A nanobody against a Pseudoalteromonas STAS domain-containing protein

The starting design is a nanobody (VHH) that rests its CDR loops on a STAS domain-containing protein from Pseudoalteromonas, across a surface of strands, loops and helix. Every structure and every effect on binding described here is computed rather than measured. Residues are numbered sequentially along each chain, not by an antibody scheme.

Target sequence: MSECFKFPAELTIYEVQDVHTELIAFLAGKTEVALDLSLVEELDSAGIQLAIWLVNYCRNTGVQIGTLALSDLLTARLSLLNVALTDPTTSEP

Starting nanobody: EVQLVESGGGVVQPGRSLRLSCAASGFLVYWARMHWVRQAPGKGLEWIGNIKRKGKTSYNPSLKSLVTISRDDSTNTLYLQMNSLRAEDTAIYYCARSRRRGGDEIIAYWGKGTLVTVSS

Predicted starting complex, target first:
Amino acid sequence: MSECFKFPAELTIYEVQDVHTELIAFLAGKTEVALDLSLVEELDSAGIQLAIWLVNYCRNTGVQIGTLALSDLLTARLSLLNVALTDPTTSEP
Amino acid sequence: EVQLVESGGGVVQPGRSLRLSCAASGFLVYWARMHWVRQAPGKGLEWIGNIKRKGKTSYNPSLKSLVTISRDDSTNTLYLQMNSLRAEDTAIYYCARSRRRGGDEIIAYWGKGTLVTVSS
């Protein structure tokens, strides 16, 4: 059973610093995690930058995202921006 | 959808204590800034206090010794403990969630309220 990090409903400039701090602590020493973004209903450019940071952080530290739950908002936004949050383990050729 | 449902109101004798509950759905109270607000008959809204991340609380100075706000993150529930109730504590009690918008904190979501009547 991988440990699960649950995100706030607003992922904006007002939340990203706190979420980043908690993510660093949550990811430390782990090899596989679950991420639950299913309740995220508001996202701004700071939230998108946090998501990009998270993908890169997991790649650079070897943390596997075993389960990823997205809200409808995030599914739509990530598809439009072609961000690889939903498939971080398929980056190899 | 965000929903806030208060419960635990009713008729109570002066001097007694009462605990109100607010069941939240559609968001995690862990991340939220949550408030209790009351409205006595014919009066305006009176802020009671709030609870923020890491359990930090702030209270209306006039009520601070009489109330305690807490939450249970595992049940996603907010609580208001009121002690030494007086007739002037008769009011509709609301739980509410605030958010930051354009640098301002606003109360964006309200419950429907629960009536507390303190009868002497």

In the binder's CDR1, Leu28 lies against target Lys6 and Leu39, Tyr30 hydrogen-bonds to target Glu22, and Trp31 sits between a strand and a helix. Arg53 in CDR2 forms salt bridges with target Asp18 and Glu22. In CDR3, Arg97 pairs with target Glu10, and Arg99 with target Glu10 and Glu42, while Arg100 and the backbone of Gly103 meet target Tyr14. Each variant carries substitutions in the binder and is compared with its parent, the best design up to that point.

The first variant, Arg101Lys in CDR3, leaves predicted affinity about the same. Neither side chain keeps a steady contact with the target, and the positive charge is conserved, so the interface has little to gain or lose. The starting design remains the parent.

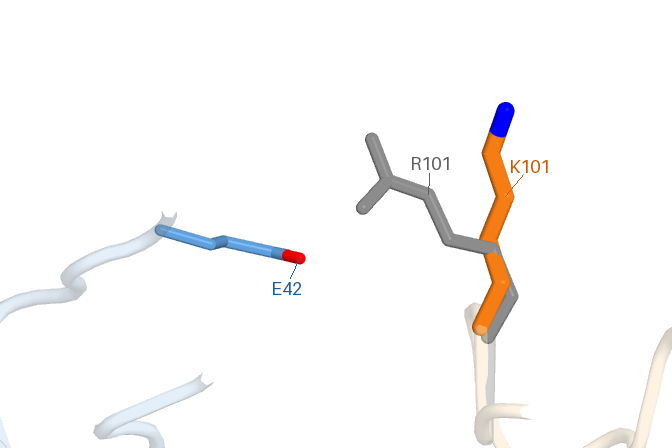
Arg101Lys is shown with target Glu42, with the old side chain in gray, the new one in orange and the target in blue. Only one of the repeated predictions is pictured each time, with dashes for its possible hydrogen bonds; the text goes by what most predictions agree on, which may be fewer bonds.

With Tyr30Gln in CDR1, predicted affinity is far lower. The tyrosine both leans on and hydrogen-bonds to Glu22 in the target's helix, whereas the glutamine variant cannot be placed on the target with confidence. Glutamine can also donate a hydrogen bond, which suggests that the ring's reach and flat surface matter here. Tyr30 stays.

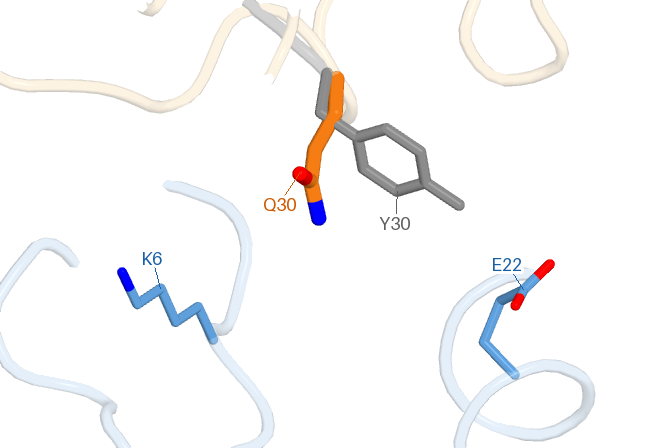
Tyr30Gln is shown with target Lys6 and Glu22.

Trp31Leu, at the next CDR1 position, is predicted to bind far worse. The tryptophan nestles among target Phe5, Phe7, Pro8, Val19 and Glu22 and hydrogen-bonds to the backbone of target Lys6. No reliable binding mode emerges with leucine. Although hydrophobic, it is probably too small for this site, and its side chain offers no hydrogen bond donor. The substitution is dropped.

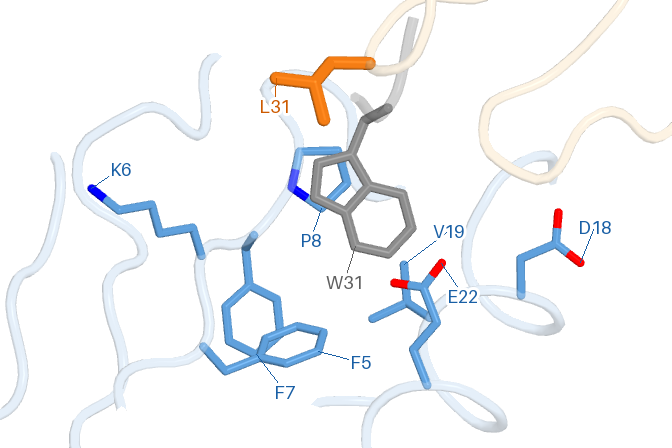
Trp31Leu appears among target Phe5, Lys6, Phe7, Pro8, Val19 and Glu22.

Combining Trp31Phe with Arg100Leu in CDR3 gives a much lower predicted affinity. The binder's placement becomes uncertain, so the new contacts cannot be described. Phenylalanine is aromatic but lacks the indole NH that bonds to the target's backbone, and leucine replaces the long side chain lying on target Tyr14. The previous variant makes position 31 the likelier cause, but this pair does not separate the effects. Neither substitution is kept.

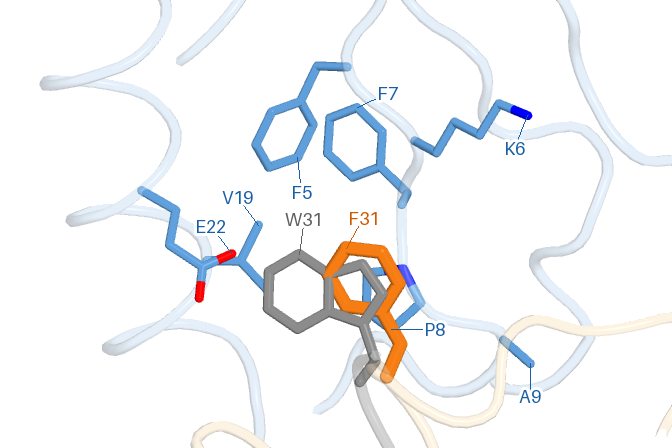
The Trp31Phe substitution is shown with target Phe5, Lys6, Phe7, Pro8, Val19 and Glu22.

Leu28Tyr in CDR1 is predicted to bind better. Tyrosine preserves the leucine's packing against target Lys6 and Leu39 and extends to Asp36, on a target strand, which it both touches and hydrogen-bonds. Elsewhere, binder Arg99 settles against target Glu10. The gain plausibly comes from a ring that serves the existing nonpolar contact while carrying a hydroxyl out to a carboxylate. This variant becomes the parent.

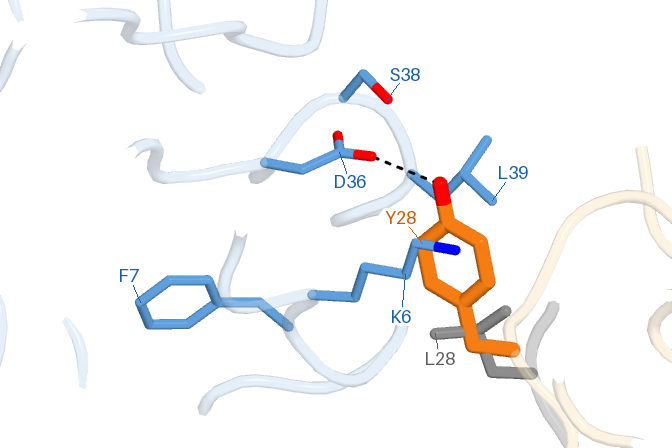
Leu28Tyr is shown beside target Lys6, Asp36 and Leu39.

Predicted affinity is far lower when the same position is changed by Tyr28Arg. Arginine still lies against target Lys6 and Leu39, but it loses the contact with Asp36 and brings a positive charge close to that of Lys6. Binder Arg99 also ceases to pack against target Glu10. Repulsion and the missing hydrogen bond probably both contribute, and Tyr28 is retained.

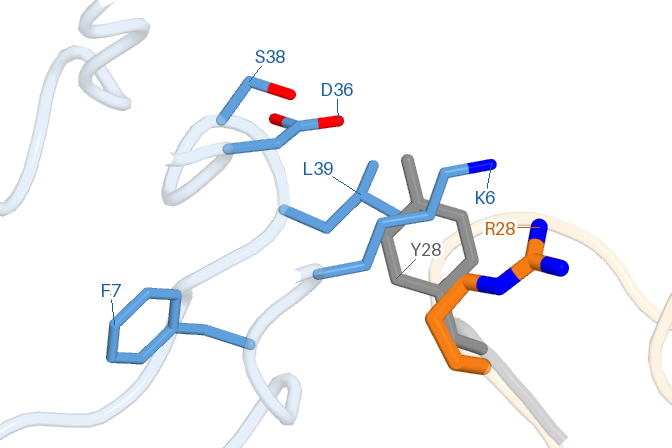
Tyr28Arg is shown beside target Lys6, Asp36 and Leu39.

In CDR2, Arg53Tyr gives a higher predicted affinity. The parent's arginine rests on target Asp18 and Glu22 and forms salt bridges with both. Tyrosine covers the same residues and hydrogen-bonds to Glu22, while binder Arg99 loses its packing against target Glu10. Surface salt bridges often yield little once the cost of shedding water is paid, so a rigid, neutral ring may suit this acidic helix better. The variant, carrying Tyr28 and Tyr53, is the new parent.

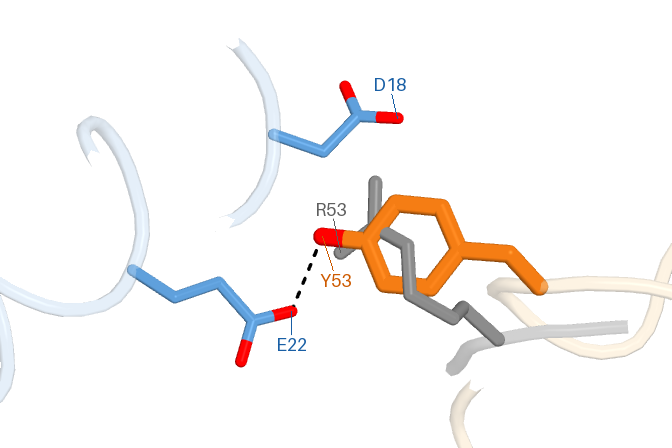
Arg53Tyr is shown with target Asp18 and Glu22.

Asp104Arg in CDR3 makes no appreciable difference to predicted affinity. Neither residue engages the target in a lasting way, which probably explains why even a charge reversal is tolerated. The parent is unchanged.

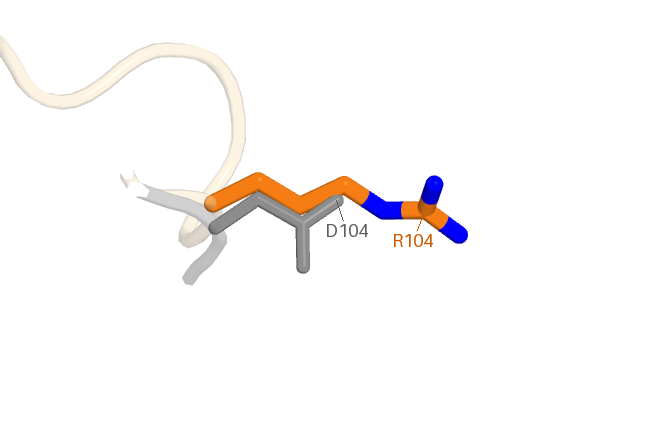
Asp104Arg is shown with no target residue near enough to be drawn.

A variant with Trp31Tyr in CDR1 and Tyr53Lys in CDR2 is predicted to bind far worse. In the parent, both rings touch target Asp18 and Glu22, and Trp31 also reaches Phe5, Pro8, Val19 and the Lys6 backbone of the target. The variant has no dependable position. Tyrosine may not reproduce the indole's fit, and lysine gives up a ring against the helix, but the loss cannot be assigned to either alone. Both are discarded.

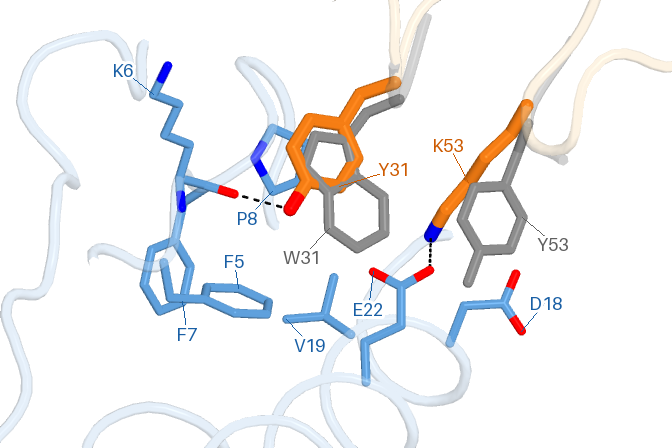
Trp31Tyr and Tyr53Lys appear with target Phe5, Lys6, Pro8, Asp18, Val19 and Glu22.

With Arg100Phe in CDR3, the nanobody is predicted to bind about as well as its parent. Phenylalanine lies against target Tyr14, as arginine does, although a hydrogen bond that this parent makes from the backbone of Gly102 to Tyr14 disappears. An aromatic partner for Tyr14 seems to bring no net advantage, and Arg100 stays.

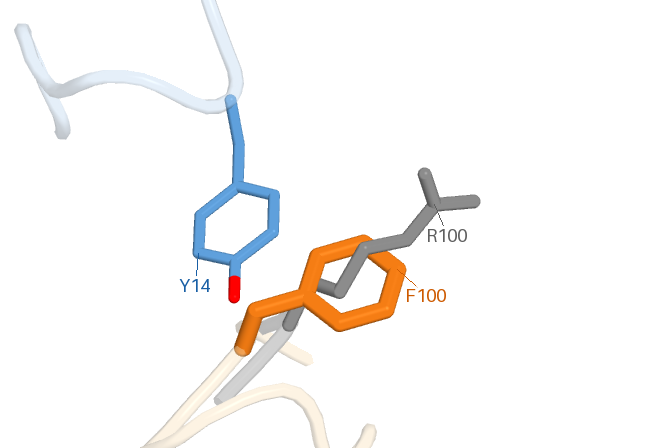
Arg100Phe is shown next to target Tyr14.

Trp31Arg in CDR1 lowers predicted affinity sharply. The tryptophan's broad packing and its bond to the target's backbone give way to a complex with no well-defined arrangement. Arginine is large and can donate hydrogen bonds, but its charge is presumably ill suited to target Phe5, Pro8 and Val19. The parent keeps Trp31.

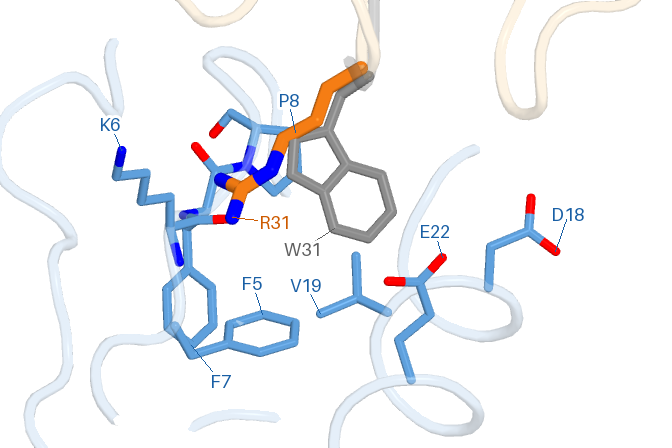
Trp31Arg is laid onto the parent's pose, with target Phe5, Lys6, Pro8, Asp18, Val19 and Glu22.

Arg101Lys, now made in the parent with Tyr28 and Tyr53, leaves predicted affinity essentially unchanged. The arginine only grazes target Tyr14, and lysine makes no persistent contact. The backbone bond from binder Gly102 to Tyr14 is lost again, at no evident cost. The substitution is not carried forward.

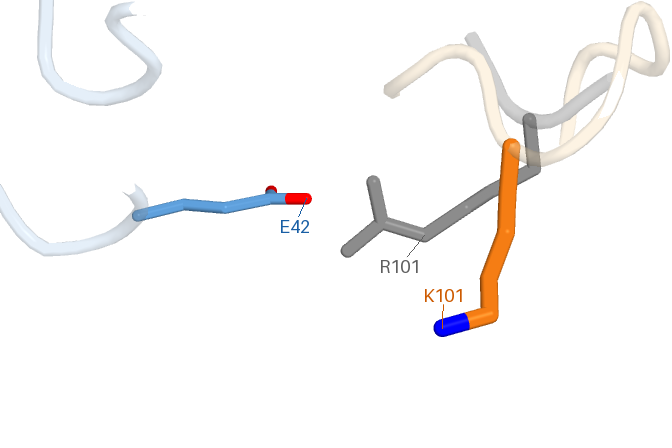
Arg101Lys is shown with target Glu42.

For Tyr28Lys in CDR1, predicted affinity is far lower. The tyrosine that spans target Lys6, Asp36 and Leu39 is gone, and the variant's orientation is too uncertain for contacts to be read. Lysine could in principle pair with Asp36, but by analogy with arginine it may be repelled by Lys6. Tyr28 remains.

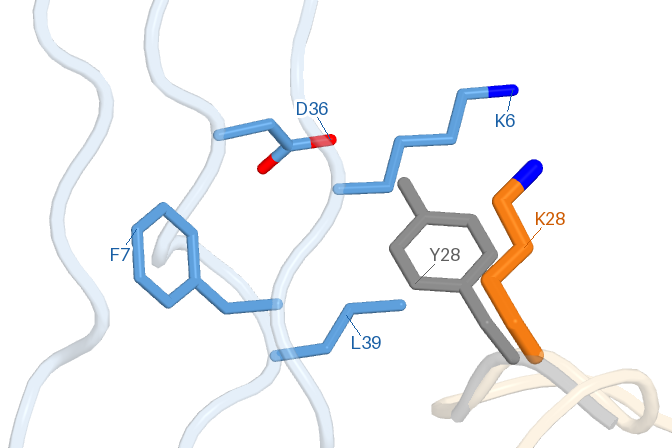
Tyr28Lys is laid onto the parent's pose beside target Lys6, Asp36 and Leu39.

Tyr28Lys together with Tyr30Asn is predicted to bind far worse than the parent. The pair removes the CDR1 rings that hydrogen-bond to target Asp36 and Glu22, and no convincing complex is found. Since Tyr28Lys causes a large loss by itself, the result says little about asparagine at position 30. Neither is adopted.

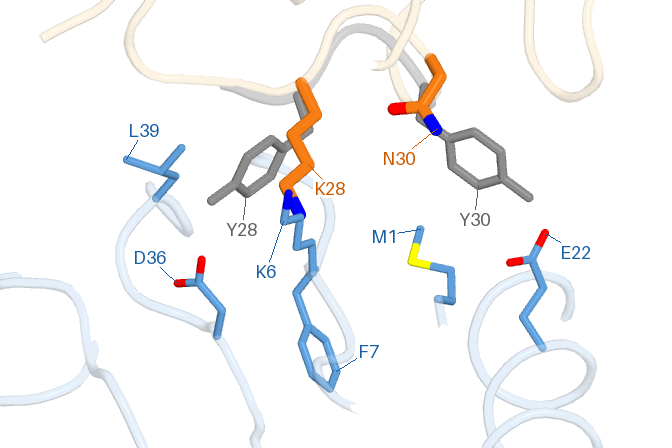
Tyr28Lys and Tyr30Asn are laid onto the parent's pose, with target Lys6, Glu22, Asp36 and Leu39.

Arg100Gly in CDR3 holds predicted affinity at about the parent's level. Removing the side chain ends its contact with target Tyr14, and the backbone bond from binder Gly102 is lost too, but binder Arg101 now lies against Tyr14. The loop appears able to compensate with a neighbouring residue. The parent stays as it is.

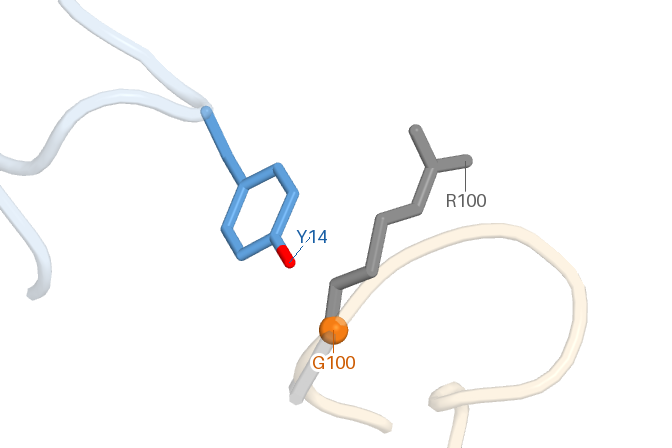
Arg100Gly is shown next to target Tyr14.

Tyr28Arg, repeated with Tyr53 in place, gives a lower predicted affinity. Of the tyrosine's contacts with target Lys6, Asp36 and Leu39, arginine retains only the packing against Leu39, and its charge again sits near Lys6. A new hydrogen bond from binder Arg100 to the backbone of target Tyr14 apparently does not make up the difference. The penalty is smaller than in the earlier parent but points the same way, and Tyr28 is kept.

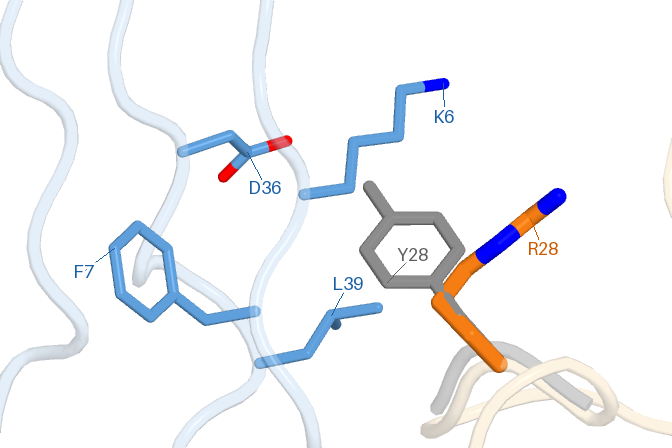
Tyr28Arg appears with target Lys6, Phe7, Asp36 and Leu39.

The CDR3 pair Arg97Lys and Arg99Lys is predicted to bind better. The parent's salt bridges survive, from position 97 to target Glu10 and from position 99 to target Glu42. Lys99 additionally packs against Glu10, and binder Arg100 gains a hydrogen bond to the backbone of target Tyr14. The slimmer lysines may let CDR3 fit more closely against these acidic loops, though neither substitution is tested alone. Both are carried forward.

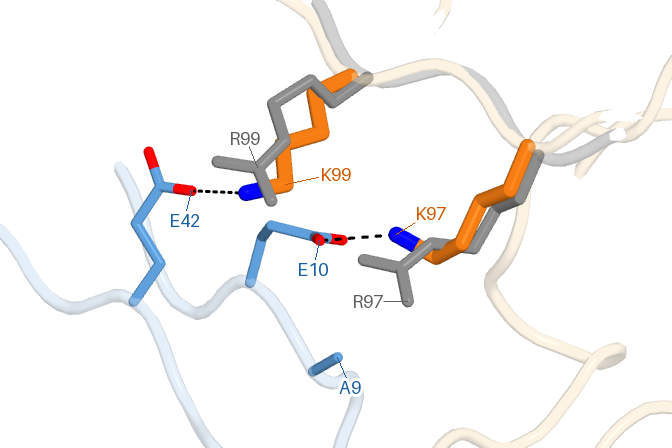
Arg97Lys and Arg99Lys are shown with target Ala9, Glu10 and Glu42.

The best design overall thus combines Leu28Tyr, Arg53Tyr, Arg97Lys and Arg99Lys. It is predicted to bind far better than the starting nanobody, and its interface is modelled with confidence.

Final nanobody: EVQLVESGGGVVQPGRSLRLSCAASGFYVYWARMHWVRQAPGKGLEWIGNIKYKGKTSYNPSLKSLVTISRDDSTNTLYLQMNSLRAEDTAIYYCAKSKRRGGDEIIAYWGKGTLVTVSS

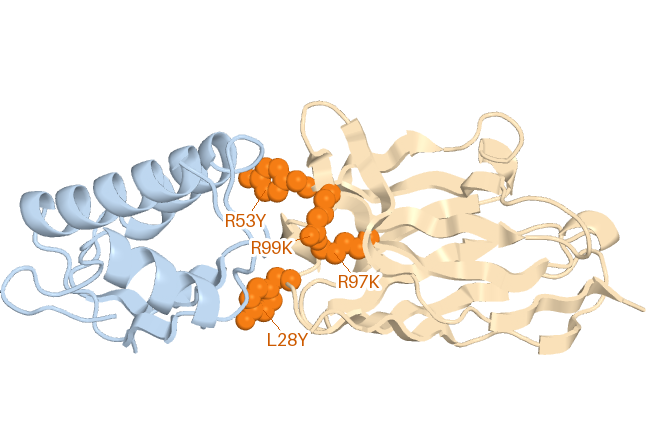
The whole final complex is shown with the target in pale blue, the binder in pale orange and the side chains that differ from the start as orange spheres.

Against this target, the predictions favor aromatic side chains that both pack and hydrogen-bond in CDR1 and CDR2. Binder Trp31 fills the site formed by target Phe5, Pro8, Asp18, Val19 and Glu22 and bonds to the Lys6 backbone. Binder Tyr30 and Tyr53 converge on target Glu22, while binder Tyr28 lies across target Lys6 and Leu39 to reach Asp36.

In CDR3, the favored arrangement sets positive charges against target Glu10 and Glu42, with lysines at 97 and 99 preferred as a pair over arginines. Binder Arg101 also pairs with Glu42 in the final model, and Arg100 and the backbones of Gly102 and Gly103 hold target Tyr14. Even so, the single substitutions tried at binder positions 100, 101 and 104 scarcely alter predicted affinity, so the choice of side chain there appears freer.

The predictions argue against replacing Trp31, exchanging Tyr30 for a smaller polar residue, or placing a positive charge at binder position 28, beside target Lys6. They also caution against answering every acidic residue with a basic one: the target's loop glutamates are well served by lysine, but Asp36 and the acidic face of its helix favor tyrosine among the residues tried.